Scientist: Which surface of the target does the binder cover?

Colleague: The target is 2-(hydroxymethyl)glutarate dehydrogenase from Alphaproteobacteria, possibly just one domain. The 63-residue minibinder lies along an exposed strand, the loop after it and the next helix, and reaches a neighbouring hydrophobic patch. All structures and outcomes here are computed, with no experimental check.

Scientist: The target sequence is MLRISEPAKLNCECPLNFFSVNRPLPRRPFSLWTVSTAIHRVGDAPGKGQTVKACLQTLFGSIFSATLEESVLAAKAGVKDENLLEVCSTSGAGCGCTNTSLENIIDRKFENTGSGIGIMHKDLTISLDLAEEQGVPMHTASSAMQIFHAGKAKLPGGDNWACTRVIEDTVGAELHR

The starting binder is SLRVQVVAYRGFEFLDETIVDSLDAAVDKIRELQAQGATTILIASDDPNWDEIDRLIRERLAQ

This is the structural model for those sequences.
Amino acid sequence: MLRISEPAKLNCECPLNFFSVNRPLPRRPFSLWTVSTAIHRVGDAPGKGQTVKACLQTLFGSIFSATLEESVLAAKAGVKDENLLEVCSTSGAGCGCTNTSLENIIDRKFENTGSGIGIMHKDLTISLDLAEEQGVPMHTASSAMQIFHAGKAKLPGGDNWACTRVIEDTVGAELHR
Amino acid sequence: SLRVQVVAYRGFEFLDETIVDSLDAAVDKIRELQAQGATTILIASDDPNWDEIDRLIRERLAQ
């Protein structure tokens, strides 16, 4: 059985566009993600794991923020929320961050879904401090931080995609399935 | 002594960050995280023999 995100990965970034085009995928009766767990050697010091984590959190926070804004824009422009999810998930914009965010937003699942606003806010703080130390301008991540600031203030118990509710309230919109 | 930092994600969800002090502990931690559904594990060490230790970790996990 294949997850929705798995076909998107298979179609997105790979130049070969793969076995699935010409043949049915092999059916696996039961598979854990651990069969394909990617283990990355990220450096010659334990601090490098934290550095890569900081970079990942900056990227995740930026993708979450862009997704939230785009979802509200699409809703205000009359695009059905499920159509946006379908188009996004089968396009180059589709990834775990965008797909899960949109699914939870349209299902109105904003708490206890695994990724809290407070954690992302803390991690963006750490990453922006690193960027300042390294002299790297972080335009997207700095804007994303403002979204998480507002979300933390208004909805401190919410998950990352709960920040959409602040945007919805601001413009008078509400996304649904 | 050996220090292996292990950082784990399930998709975009952060699962754990820890430092372990042996090959056996690193393998055990990685297997524990795999059982939790980890999709992405980062490992790093300052051990002078890190190339060999990385190889041994991967061999043990393949068993």

Each design is compared with the baseline, the best so far. What does E13Q+D54E do, in the binder's second strand and second helix?

Colleague: The modelled interaction gets stronger, making this the baseline. Binder E13 only grazes target G114 and S115, whereas Q13 hydrogen-bonds to the target's T113 backbone. Binder D54 rests against target R41, and the longer E54 adds a salt bridge, probably through extra reach. Either mutation could be responsible.

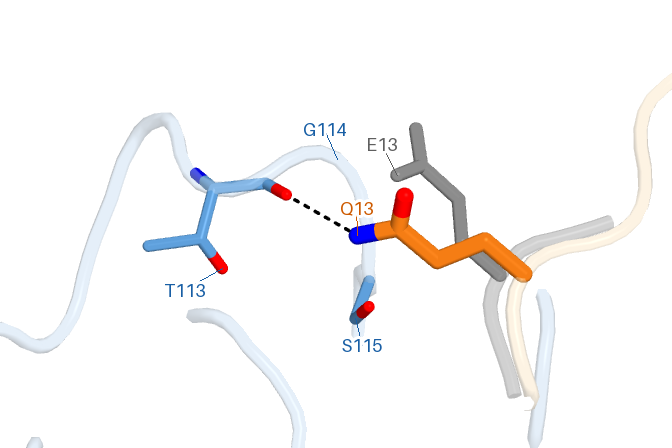
E13Q near target T113, G114 and S115, with the old side chain gray, the new one orange and target residues blue. These views use one predicted model apiece and draw its polar contacts as dashes; the description keeps to bonds found in a majority of the models.

Scientist: What about R55L+A62Y, both in the binder's second helix?

Colleague: The prediction is essentially unchanged, and the baseline stays. Neither position holds a steady contact with the target before or after.

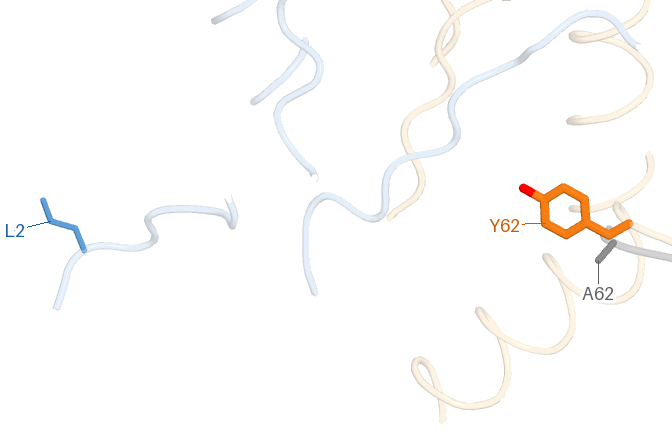
A62Y with target L2.

Scientist: And I43G+L61V, in the third strand and second helix?

Colleague: That is predicted to weaken binding. Binder I43 lies against target I39 and R41 while its backbone pairs with target H40 and V42; binder L61 only brushes target I39. The variant has no reliable placement. Glycine removes the side chain and favors strands poorly, so it is the likelier cause.

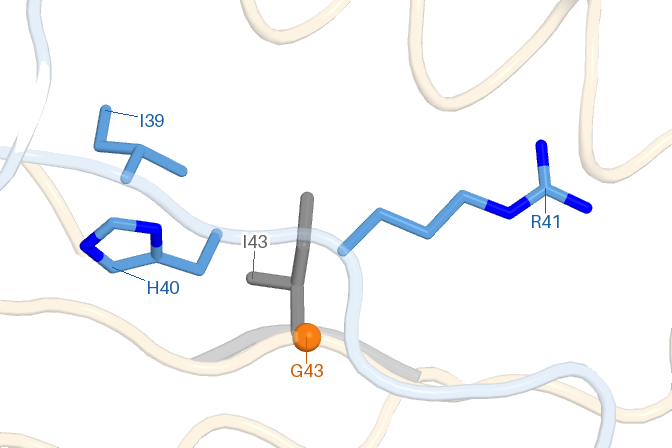
I43G, overlaid on the earlier pose, with target I39, H40 and R41.

Scientist: How does G37M+A44H fare, in a loop and the third strand?

Colleague: It comes out about level and isn't kept. Binder position 37 has little contact either way. Where binder A44 only skims the target, H44 hydrogen-bonds to the target's V42 backbone and touches its G43 and G49. But binder Q5 and V7 lose interactions with target G49, so gains and losses may cancel.

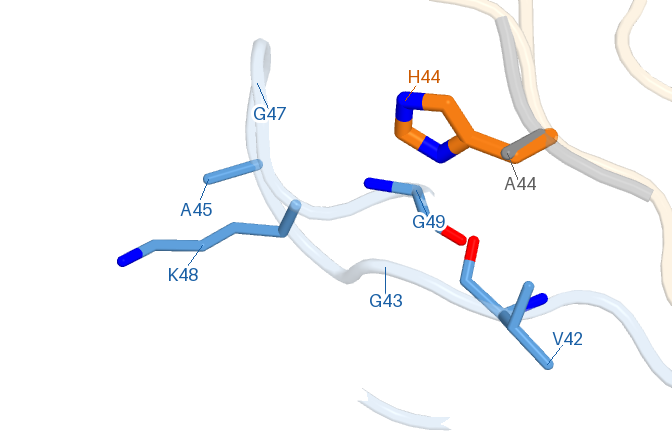
A44H with target V42, G43 and G49, the old binder overlaid on the new pose.

Scientist: What happens with I43Q+E54A?

Colleague: The predicted effect is negative. Binder Q43 keeps the strand pairing and the contact with target I39, but no longer leans on target R41. Binder A54 still touches that arginine but cannot form a salt bridge. Both mutations take something from R41, a plausible explanation.

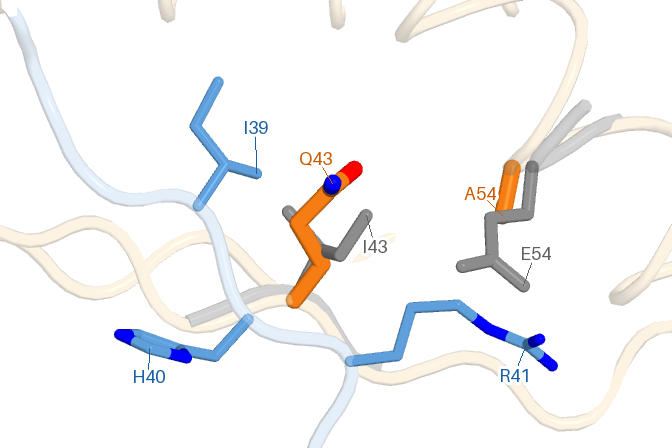
I43Q+E54A beside target I39, H40 and R41.

Scientist: And G37M+A38Y, in the loop before the third strand?

Colleague: It scores far below the baseline and cannot be docked with confidence. In the baseline, the backbone of binder A38 hydrogen-bonds to target T37. Since G37M was tolerated alongside A44H, I suspect the tyrosine is too bulky for this close approach.

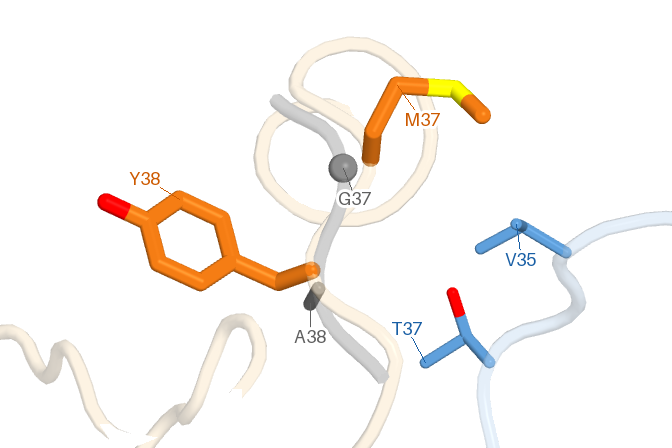
G37M+A38Y near target V35 and T37.

Scientist: What does I43V+E54K give?

Colleague: The modelled interaction gets much weaker, with no dependable pose. Valine shortens the binder side chain that meets target I39 and R41, and lysine puts a positive charge where glutamate paired with that arginine. Repulsion is plausible, though the mutations aren't separated.

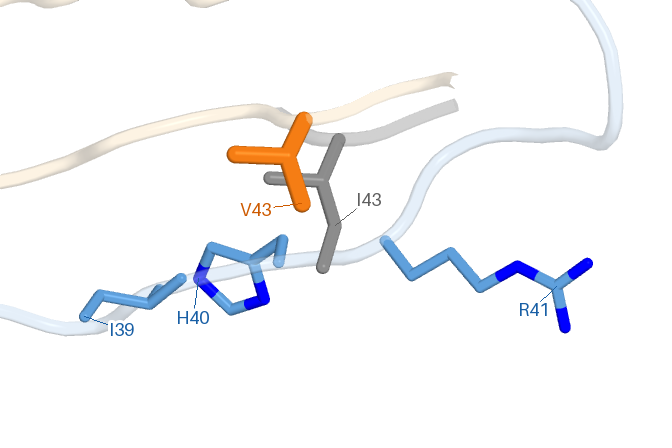
I43V beside target I39, H40 and R41.

Scientist: How about I19K+A38V, in the second strand and that same loop?

Colleague: It comes out behind in the prediction, and its position on the target is uncertain. Binder I19 had only a glancing contact with target P46. Branched valine may crowd the backbone bond from binder residue 38 to target T37, as tyrosine might, but the lysine could also contribute.

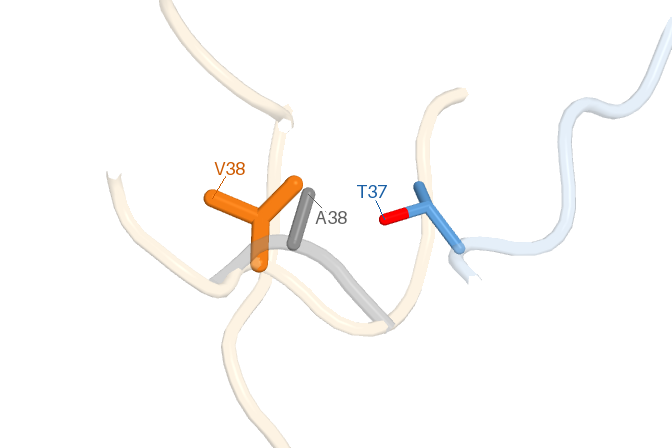
A38V next to target T37.

Scientist: And L42T+R58L, in the third strand and second helix?

Colleague: Predicted binding weakens, and no trustworthy pose emerges. Binder L42 nestles against target H40, V42 and V52, a largely hydrophobic spot that small, polar threonine would probably fill poorly. Binder R58 hydrogen-bonds to the target's I39 backbone, which a leucine side chain cannot do.

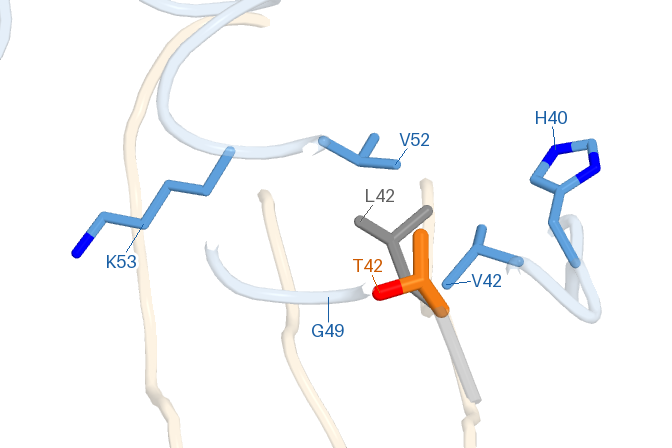
L42T among target H40, V42 and V52.

Scientist: What about I41L+D51E, also in the third strand and second helix?

Colleague: It scores below the baseline. Binder L41 keeps isoleucine's contacts with target T37 and I39 and its backbone pairing with target A38 and H40. The visible change is that binder D51's salt bridge to target R41 fades to a faint touch with E51. A longer acid may overshoot here.

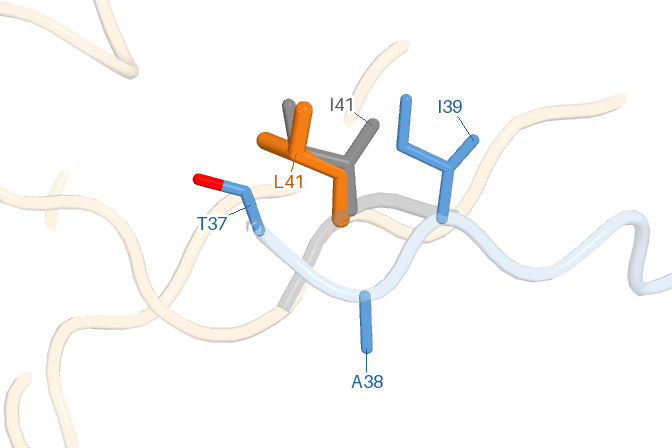
I41L against target T37, A38 and I39.

Scientist: What does Q5E+L42M do, in the first and third strands?

Colleague: It is predicted to strengthen binding greatly and becomes the baseline. Binder Q5 sits against target P46 and G49, hydrogen-bonding to the G49 backbone. E5 bonds to the backbone of target G47, K48, G49 and Q50, where a helix begins. Free backbone NH groups at a helix's start suit a carboxylate, which may explain the gain. Binder M42 keeps leucine's contacts with target V42 and V52 but not H40; its share is unknown.

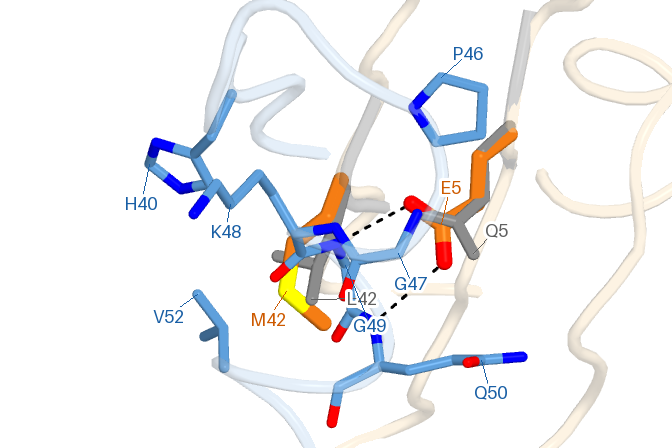
Q5E+L42M with target H40, P46 through Q50, and V52.

Scientist: And T39Y+E54Q, in the third strand and second helix?

Colleague: The predicted effect is strongly negative. Binder T39 pairs its backbone with target A38, but Y39 loses that bond and hardly reaches the strand. Neutral Q54 stays against target R41 without the salt bridge, and binder I43 loses its contact with that arginine too.

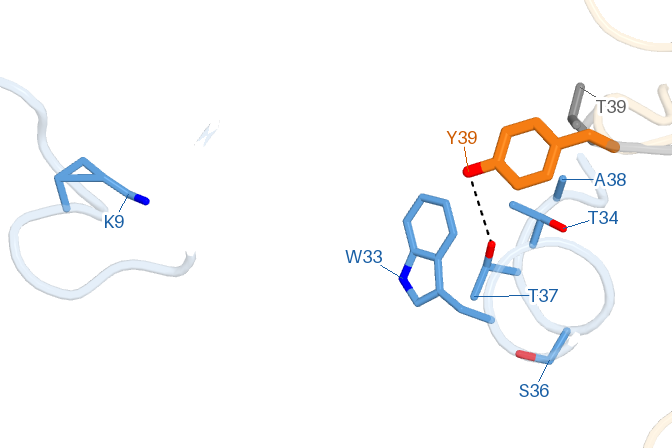
T39Y near target S36, T37 and A38.

Scientist: How does R3D+A44N fare, near the binder's N-terminus and in its third strand?

Colleague: It falls far behind in the prediction. Binder R3 rests on target P46, while D3 makes no lasting contact. Binder N44 still touches target G43 and adds hydrogen bonds to the target's D44 and A45 backbone. However, binder E5 loses its hold on target P46 and K48, and binder I43 leaves target R41. The new bonds apparently don't compensate.

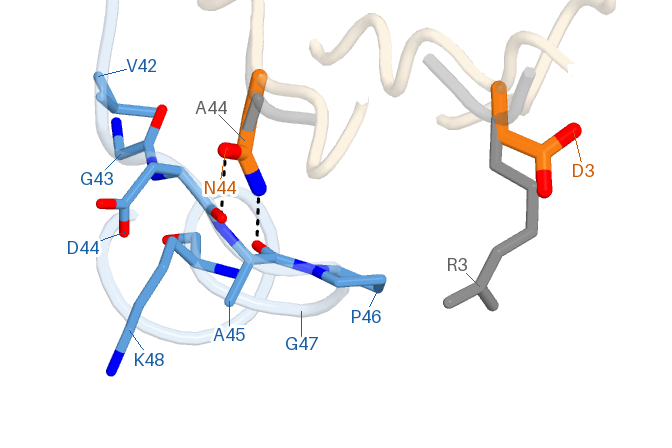
R3D+A44N along the target's V42 to K48 stretch.

Scientist: What about E5Q+F12I, in the first strand and the loop after it?

Colleague: The modelled interaction gets far weaker. Binder Q5 bonds to the backbone of target P46, G49 and Q50, giving up G47 and K48, and binder E17 loses target Q50. Binder I12 touches the same patch as F12, target F60, F64, G96, C97, T100 and W161, but may fill it less well than an aromatic ring. With M42 still present, the result fits a role for the charge at binder position 5 without isolating it.

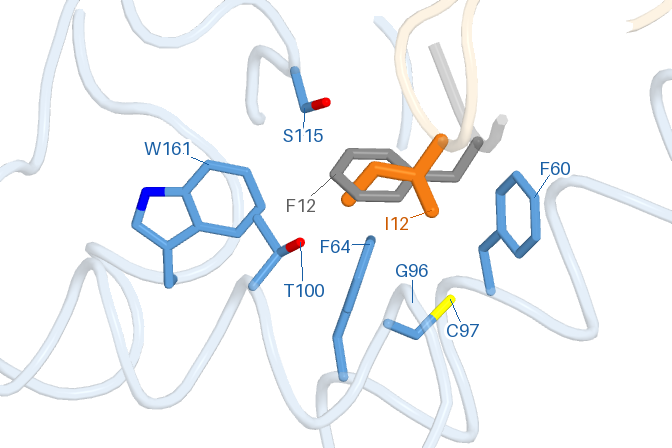
F12I in the patch around target F60, F64, C97 and W161.

Scientist: And F14L+S45R, in the second strand and the loop after the third?

Colleague: It scores well below the baseline. Binder L14 still meets target K53, and R45 keeps serine's backbone bond to target A45. Elsewhere, binder Y9 loses target K53 and binder W50 its hydrogen bond to target G43. These small shifts don't clearly explain so large a drop.

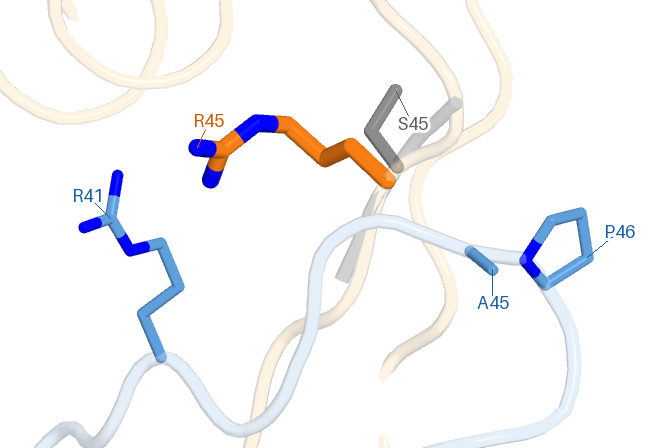
S45R near target R41, A45 and P46.

Scientist: What does V7S+Q13H do, in the first and second strands?

Colleague: The predicted effect is roughly neutral, so the baseline stands. Binder S7 has only a trace of valine's contact with target G49. H13 keeps the backbone bond that Q13 makes in this baseline, to target G114, and also rests against it. Binder Y9 and E17 lose interactions with target K53 at no evident net cost.

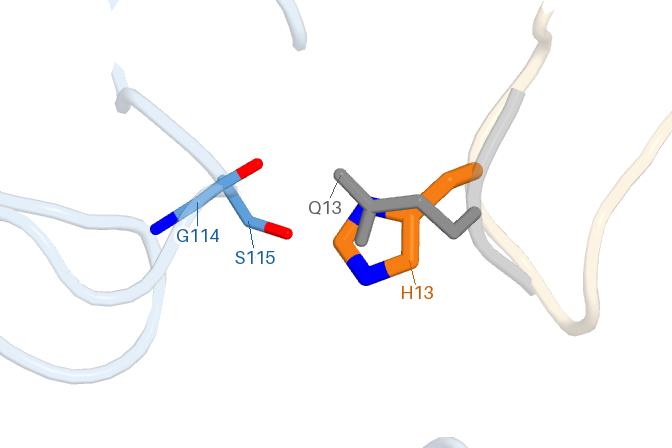
Q13H beside target G114 and S115.

Scientist: How about V6I+Q34R, in the first strand and first helix?

Colleague: It roughly ties in the prediction and isn't adopted. Binder position 6 makes no steady target contact with either residue, and R34 lies against target T37 as glutamine does.

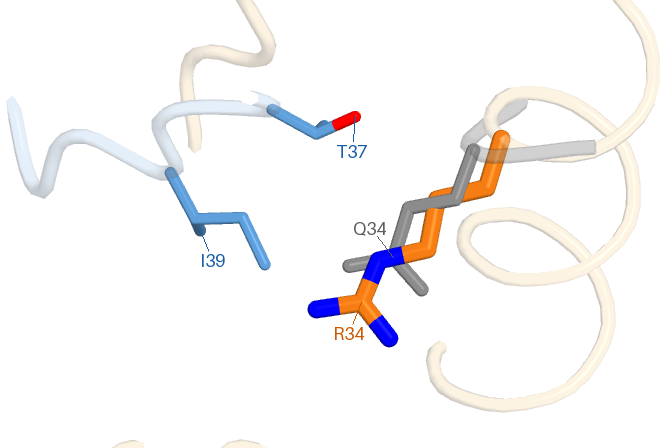
Q34R with target T37 and I39.

Scientist: And E5R+Q13Y?

Colleague: That is predicted to weaken binding sharply. Binder R5 bonds to the target's P46 backbone but loses glutamate's bonds to the start of the helix, where a positive charge should be unfavorable. Binder Y13 rests on target G114 and S115 without glutamine's hydrogen bond. Several neighbouring contacts also go, and either mutation may contribute.

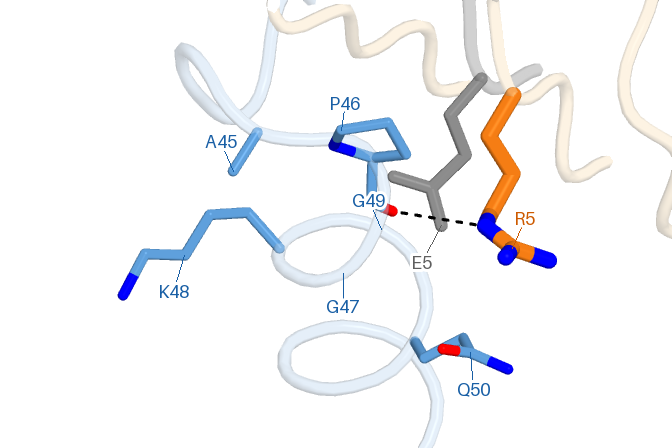
E5R beside the target's A45 to Q50 stretch.

Scientist: Which design is best overall?

Colleague: The one carrying Q5E+E13Q+L42M+D54E. It scores far above the start, with a confidently predicted interface.

Its sequence is SLRVEVVAYRGFQFLDETIVDSLDAAVDKIRELQAQGATTIMIASDDPNWDEIERLIRERLAQ

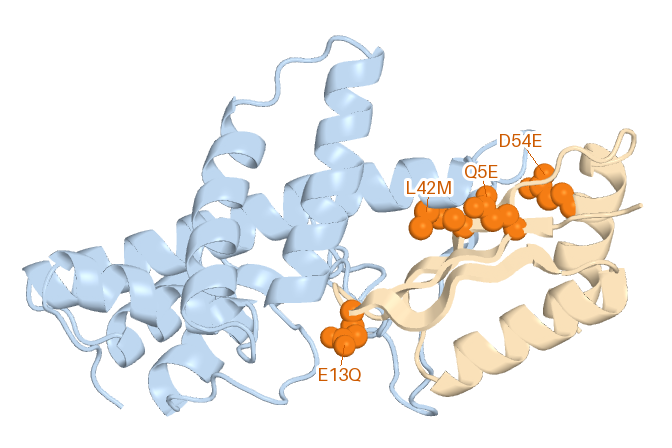
The final complex, with the target pale blue, the binder pale orange and the side chains that differ from the start as orange spheres.

Scientist: So what does this target want from a binder?

Colleague: The predictions favor a strand, binder positions 39 to 43, paired with target A38 to V42. It carries hydrophobic I41, M42 and I43, with a small A38 just before it. They also favor glutamate at binder position 5, facing the helix start at target G47 to Q50, and acids around target R41, with aspartate at binder position 51 and glutamate at 54.

The best model also places binder F12 in the hydrophobic patch, Y9 and F14 against target K53, R3 on target P46 and R58 by target I39. A hydrogen-bonding glutamine or histidine suits binder position 13, while positions 6, 34, 55 and 62 tolerate the mutations tried.

Because mutations come in pairs, individual blame is inferred. Still, the predictions argue against bulk at binder positions 38 and 39, small or polar replacements at 42 and 43, and neutralizing or reversing the charge at 5 or 54.